Designing a minibinder against a DUF2188 protein

The target is a DUF2188 domain-containing protein, possibly just one domain of it, with this sequence: MQSEMIDVHSLREARALAAACANAEDASVWRWFSGLLESGKIRWCLSHDGWLVTVNHRHVATAASFDDAIRAAKAQSNFMPT

Its binding site spans helices, strands and loops, with aromatic side chains bordered by charged ones. A 63-residue minibinder meets it with two helices, starting from this sequence: PNVVDRLIDLLVDFAEEVISGNRRVSRRERRRIILALREQARKTGDEERRRAARAAAAGLEAL

Co-folded model of the target and the binder:
């Protein structure tokens, strides 16, 4: 789908949908996660301590659920960007 | 759509790119996506998303 990534119409739709569907914090989490996932810079595993999340080879969060771990990782990355 | 449902949508889109051959990932990354999809499928209240997440995980596992 070559036109989808370049299409200004698609960008406007994505922005409008984010504003209509999510709290600002939820929208920022998924946009942040999507970028790191596509670039291969985020990893995770499930251990006895919970879901561990690593960004750029640094541990940034542990939580009881995947969604909580991703939210915590985004918050930590804003505080200590690496 | 809550964070769980949003994560499912993103992970399914990513998985579909991998399954179709439009993105190459390591065996480890494939397993990580499968693990996250299955966990989020258990938490979502949306039947369509649960089915999509489980189908995507199965498709990745079959590679």
């Amino acid at each position: 789908m070559q036109s989808e990534m370049i299409d200004v119409h698609s960008l406007r739709e994505a922005r409008a949908l984010a504003a209509a569907c999510a709290n600002a914090e939820d929208a920022s989490v998924w946009r942040w996660f999507s970028g790191l996932l596509e670039s291969g810079k985020i990893r995770w595993c499930l251990s006895h301590d919970g879901w561990l999340v690593t960004v750029n080879h640094r541990h940034v969060a542990t939580a009881a659920s995947f969604d909580d771990a991703i939210r915590a990782a985004k918050a930590q990355s804003n505080f200590m960007p690496t | 759509p809550n964070v769980v449902d949003r994560l499912i949508d993103l992970l399914v889109d990513f998985a579909e790119e991998v399954i179709s051959g439009n993105r190459r990932v390591s065996r480890r990354e494939r397993r990580r996506i499968i693990l996250a999809l299955r966990e989020q499928a258990r938490k979502t209240g949306d039947e369509e998303r649960r089915r999509a997440a489980r189908a995507a995980a199965a498709g990745l596992e079959a590679l």

The binder's first helix lies across target W30, F33 and L37, and its second covers target W44, W51 and F66. All structures and binding changes here are computed predictions, not laboratory observations. Each candidate edits the binder and is compared with the parent, the best design so far.

Which direction does binding move with R32S? Upward, by prediction. In the second helix, binder R32 sits near the like charge of target R43. Serine keeps the backbone hydrogen bond to target W44 and adds one from its side chain, while binder E29 gains a salt bridge with target R43. Relieved repulsion and the new bonds probably both help. This candidate becomes the parent.

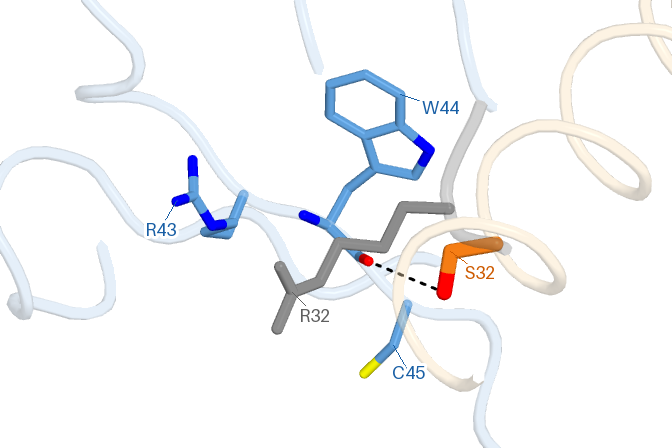
R32S beside target R43, W44 and C45, with the old side chain gray, the new one orange and target residues blue. These views use one predicted model apiece and draw its polar contacts as dashes; the text goes by what most predictions agree on, which may be fewer bonds.

Imagine the parent with S32N/Q40L: how would its affinity compare? Predicted affinity is roughly unchanged. Asparagine adds a hydrogen bond to the backbone of target L46, while leucine stays against target F66 but loses glutamine's hydrogen bond to target D67. The effects may cancel, or both may be small. The parent stays.

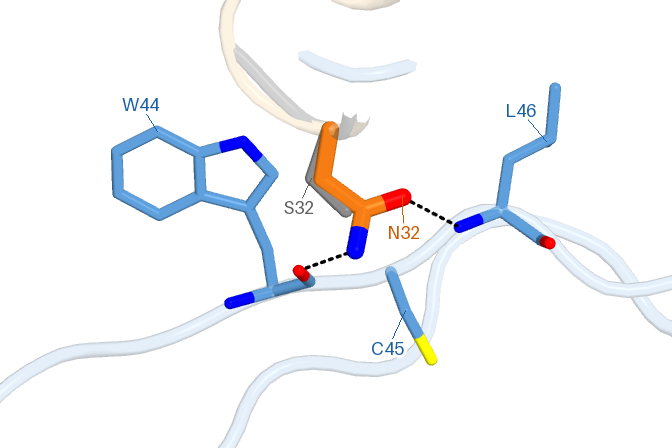
S32N beside target W44, C45 and L46.

Does A36I leave binding intact? No, it severely impairs predicted binding. Binder A36 nestles against target W51 and F66. Isoleucine also reaches target W44, but binder L11 loses touch with target F33 and W44, suggesting that the extra bulk disturbs packing nearby.

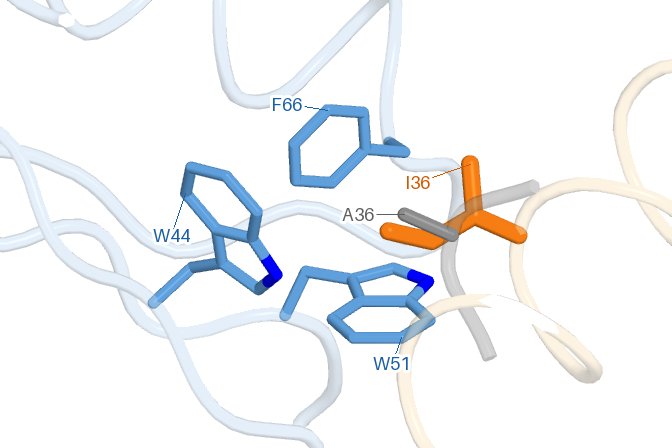
A36I among target W44, W51 and F66.

Where does A36V belong: stronger binder, weaker binder or no change? It is predicted to be much weaker. Valine touches the same three rings, while binder S32 loses its hydrogen bonds to target W44. Even this smaller branched side chain seems too large, so alanine stays.

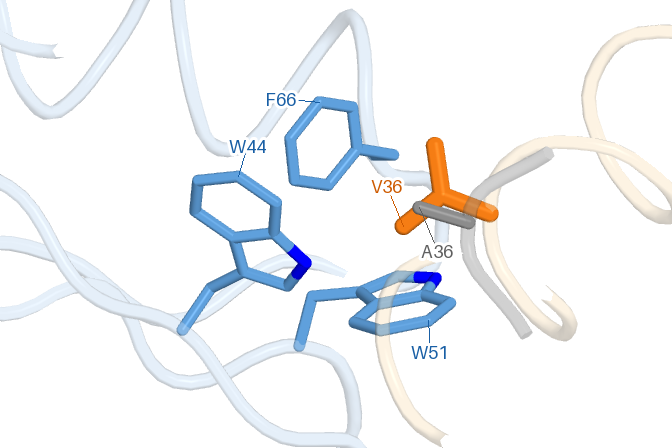
A36V among target W44, W51 and F66.

Would E29D/I33K be a gain or a loss? A large predicted loss. In the parent's second helix, E29 pairs with target R43 and I33 rests on target W44. A shorter acid might fall short, and lysine may suit the ring poorly, but the candidate cannot be placed reliably enough to tell.

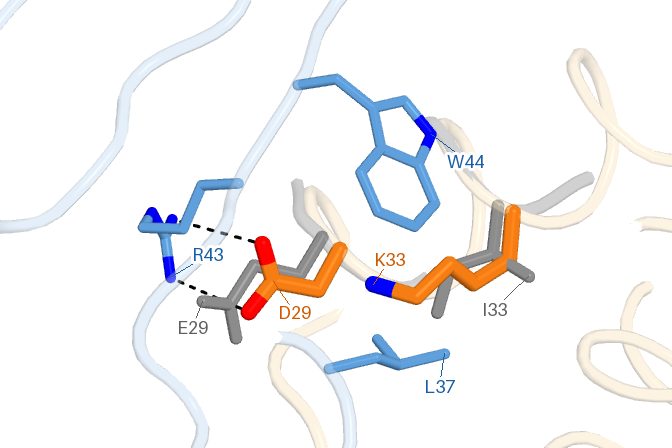
E29D/I33K with target L37, R43 and W44.

Does V3A/R6T improve recognition of the target? No, modelled recognition is about the same. Early in the first helix, binder V3 contacts target D26, whereas alanine only grazes target R71. Threonine keeps arginine's contact with target W30. The smaller pair seems tolerated but is not carried forward.

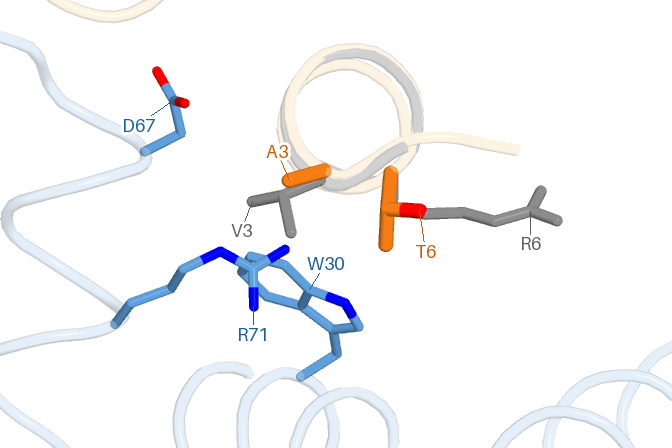
V3A/R6T with target W30, D67 and R71, the old binder overlaid on the new pose.

Which way does binding move with P1Y/L10F? Sharply downward, in the prediction. At the binder's tip, tyrosine merely brushes the target, as proline does. Phenylalanine keeps leucine's contacts with target W30, F33 and S34, but binder S32 loses a hydrogen bond to target W44. The larger ring may shift the binder, though neither edit is tested alone.

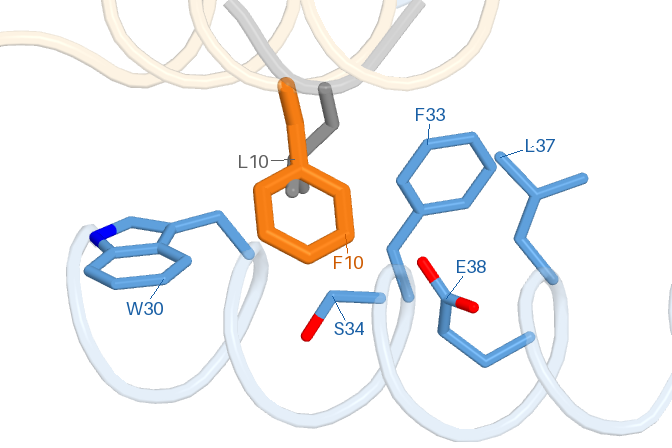
L10F beside target W30, F33, S34, L37 and E38.

Suppose the only edit is E39K: how would affinity compare? It is expected to be far lower. Although near the like charge of target D67, binder E39 hydrogen-bonds to target W51 and the backbone of target F66. Lysine cannot accept such bonds, a plausible cause, though this candidate has no dependable pose.

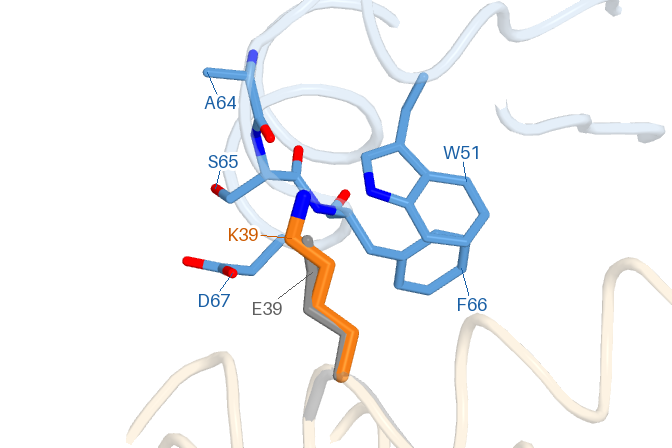
E39K overlaid on the parent's pose, with target W51, A64, S65, F66 and D67.

Does L10Y leave binding intact? No, predicted binding suffers. Tyrosine meets target W30, F33 and S34 just as leucine does, so the contacts do not explain the drop. A bulky ring may simply fit poorly here.

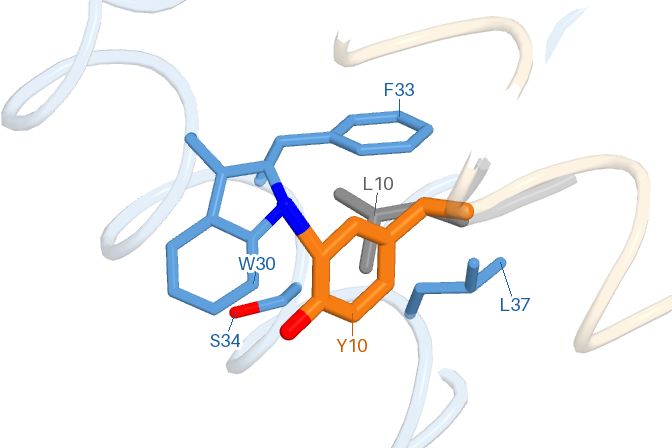
L10Y beside target W30, F33, S34 and L37.

Does V3E make a stronger binder, a weaker one or no change? A much weaker one, as computed. Valine rests against target D26. Glutamate forms a salt bridge with target R71 but also approaches the target's acidic D26, D67 and D68, and that repulsion probably outweighs the bridge.

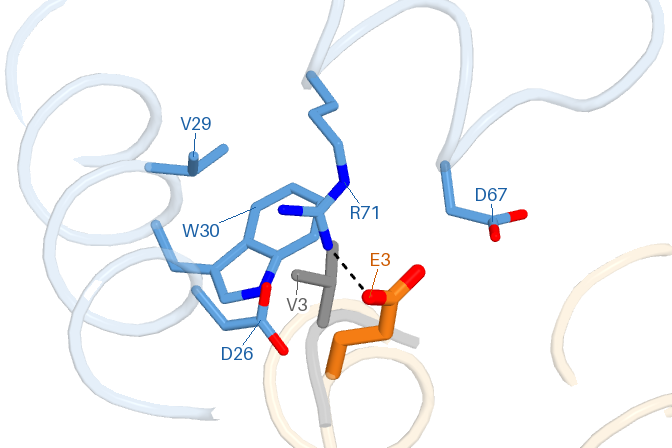
V3E with target D26, V29, W30, D67 and R71.

Would L10S/E17R be a gain or a loss? A predicted gain. Serine trades leucine's packing on target W30 and S34 for hydrogen bonds, while still touching target F33. Farther along the first helix, E17 has no lasting partner, but arginine forms a salt bridge with target E38. Either edit could be responsible, and both pass into the new parent.

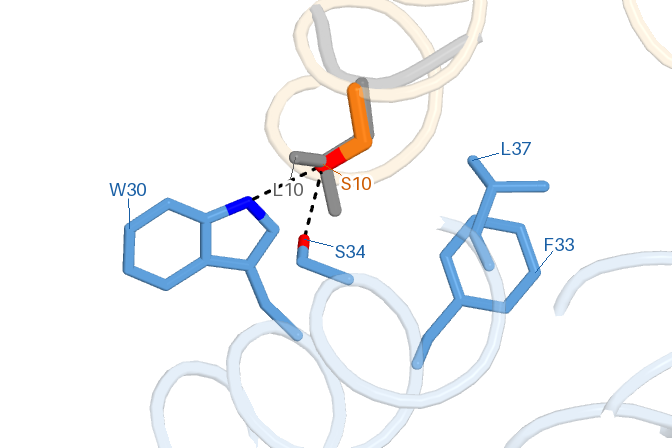
L10S beside target W30, F33, S34 and L37.

Does L11Q/Q40N improve recognition? No, predicted recognition worsens greatly. Binder L11 packs against target F33, W44 and F66, whereas polar glutamine makes only glancing contact. At binder position 40, the shorter asparagine loses the hydrogen bond to target D67. Both losses may matter.

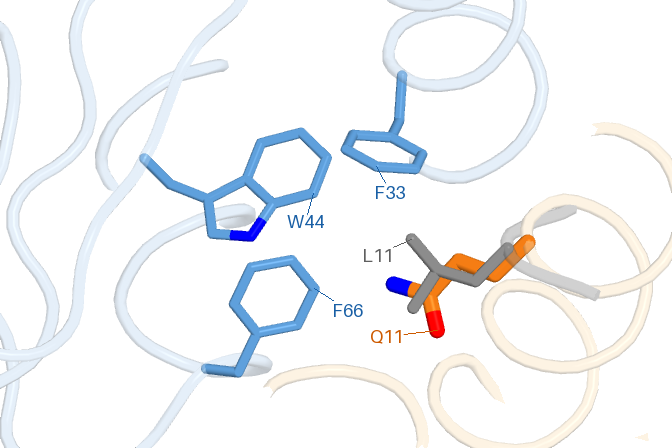
L11Q among target F33, W44 and F66.

Where does binding go with V3R/S32V? Steeply down, by prediction. In this parent, V3 touches target D26, V29 and R71, and S32 hydrogen-bonds to target W44. Arginine adds bulk and charge, and valine lacks serine's hydroxyl, but without a trustworthy pose these remain possible causes only.

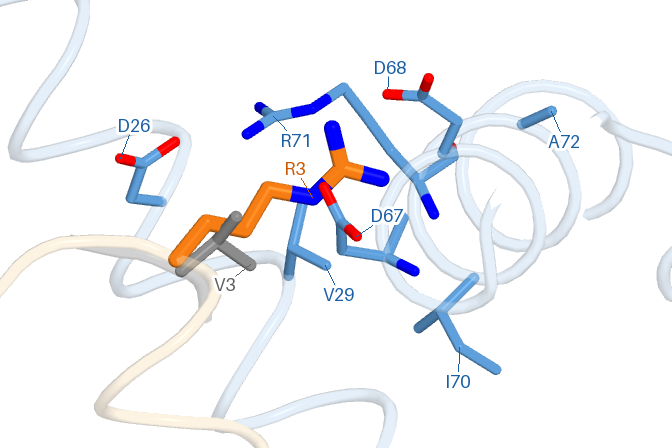
V3R overlaid on the parent's pose, with target D26, V29, D67, D68 and R71.

Picture the parent with V3R/L11M: how would its affinity compare? Modelled affinity is far lower. Arginine forms salt bridges with target D67 and D68 but gives up valine's contacts with target D26 and V29 and sits near the target's positive R71. Methionine loses leucine's contact with target W44, and binder Q40 lets go of target D67. The new bridges apparently cannot compensate, though the blame cannot be divided between the edits.

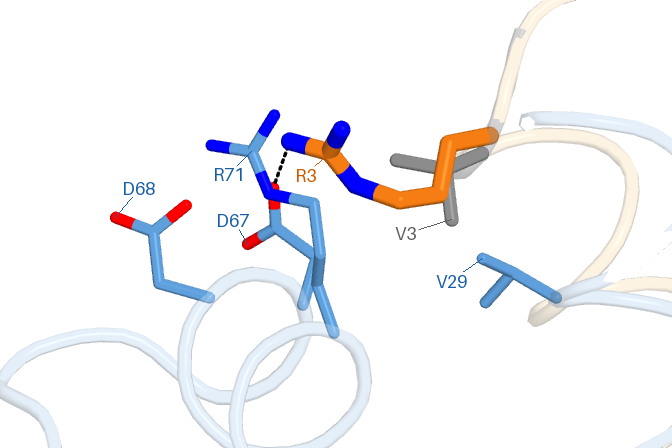
V3R with target V29, D67, D68 and R71, the old binder overlaid on the new pose.

Does F14A leave binding intact? Yes, predicted binding is essentially untouched. Alanine still reaches target L37 from the first helix, so the ring seems dispensable. Binder R17 and R23 lose their salt bridges to target E38 at no evident net cost. The parent keeps F14.

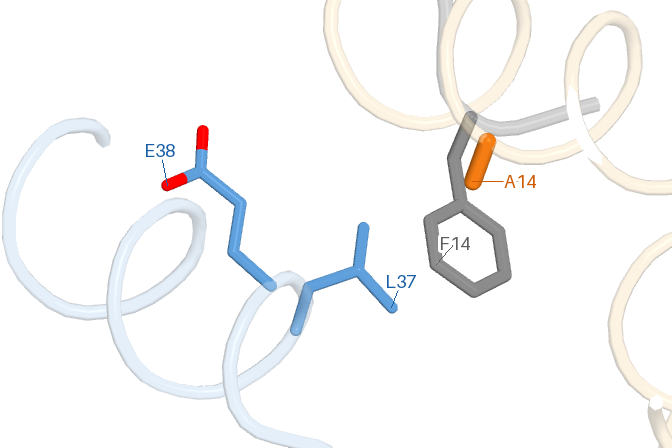
F14A beside target L37 and E38.

Which bin fits R17I/R23T: stronger, weaker or no change? Weaker, in the prediction. Binder R17 and the loop residue R23 both pair with target E38, and R23 also hydrogen-bonds to the target backbone at L37 and E38. Neither replacement holds a steady contact. Since F14A sheds the salt bridges with little effect, their loss alone may not explain this drop.

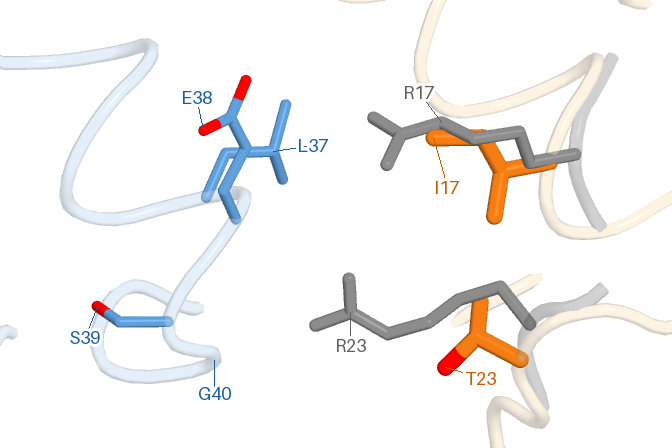
R17I/R23T with target L37, E38, S39 and G40.

Would R6W be a gain or a loss? Neither, as modelled. Tryptophan keeps arginine's contacts with target A27 and W30 and adds target D26, while binder K43 loses a hydrogen bond to target S65. The larger surface brings no apparent benefit, so arginine stays.

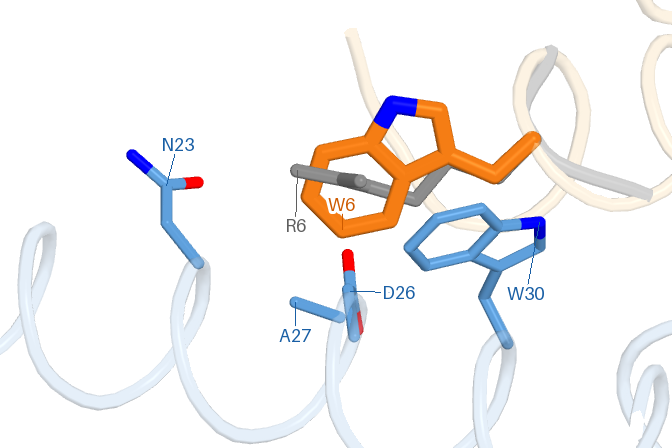
R6W beside target N23, D26, A27 and W30.

The best design overall carries L10S/E17R/R32S and is predicted to bind far better than the start, with a confidently modelled interface. Its sequence is: PNVVDRLIDSLVDFAERVISGNRRVSRRERRSIILALREQARKTGDEERRRAARAAAAGLEAL

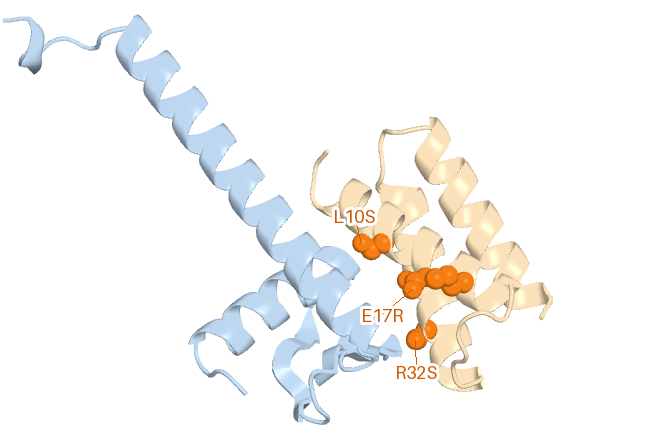
The final complex, with the target pale blue, the binder pale orange and side chains that differ from the start as orange spheres.

The predictions favor a hydrophobic center, with binder L7, L11 and I33 covering target F33, W44 and F66, and a small alanine at binder position 36. Around it they favor compact hydrogen-bonding residues: serine at binder position 32 for the backbone of target W44, with asparagine apparently tolerated, and probably serine at 10 for target W30 and S34.

At the rim, the favored design pairs binder E29 with target R43, binder R17 and R23 with target E38, and binder E39 with target W51 and F66. Binder positions 6 and 14 look permissive. The choices to avoid in the binder appear to be branched side chains at 36, aromatic rings at 10, arginine at 32, lysine at 39 and glutamate at 3. Arginine at 3 and replacements for L11 also look unfavorable, though that evidence comes only from paired edits.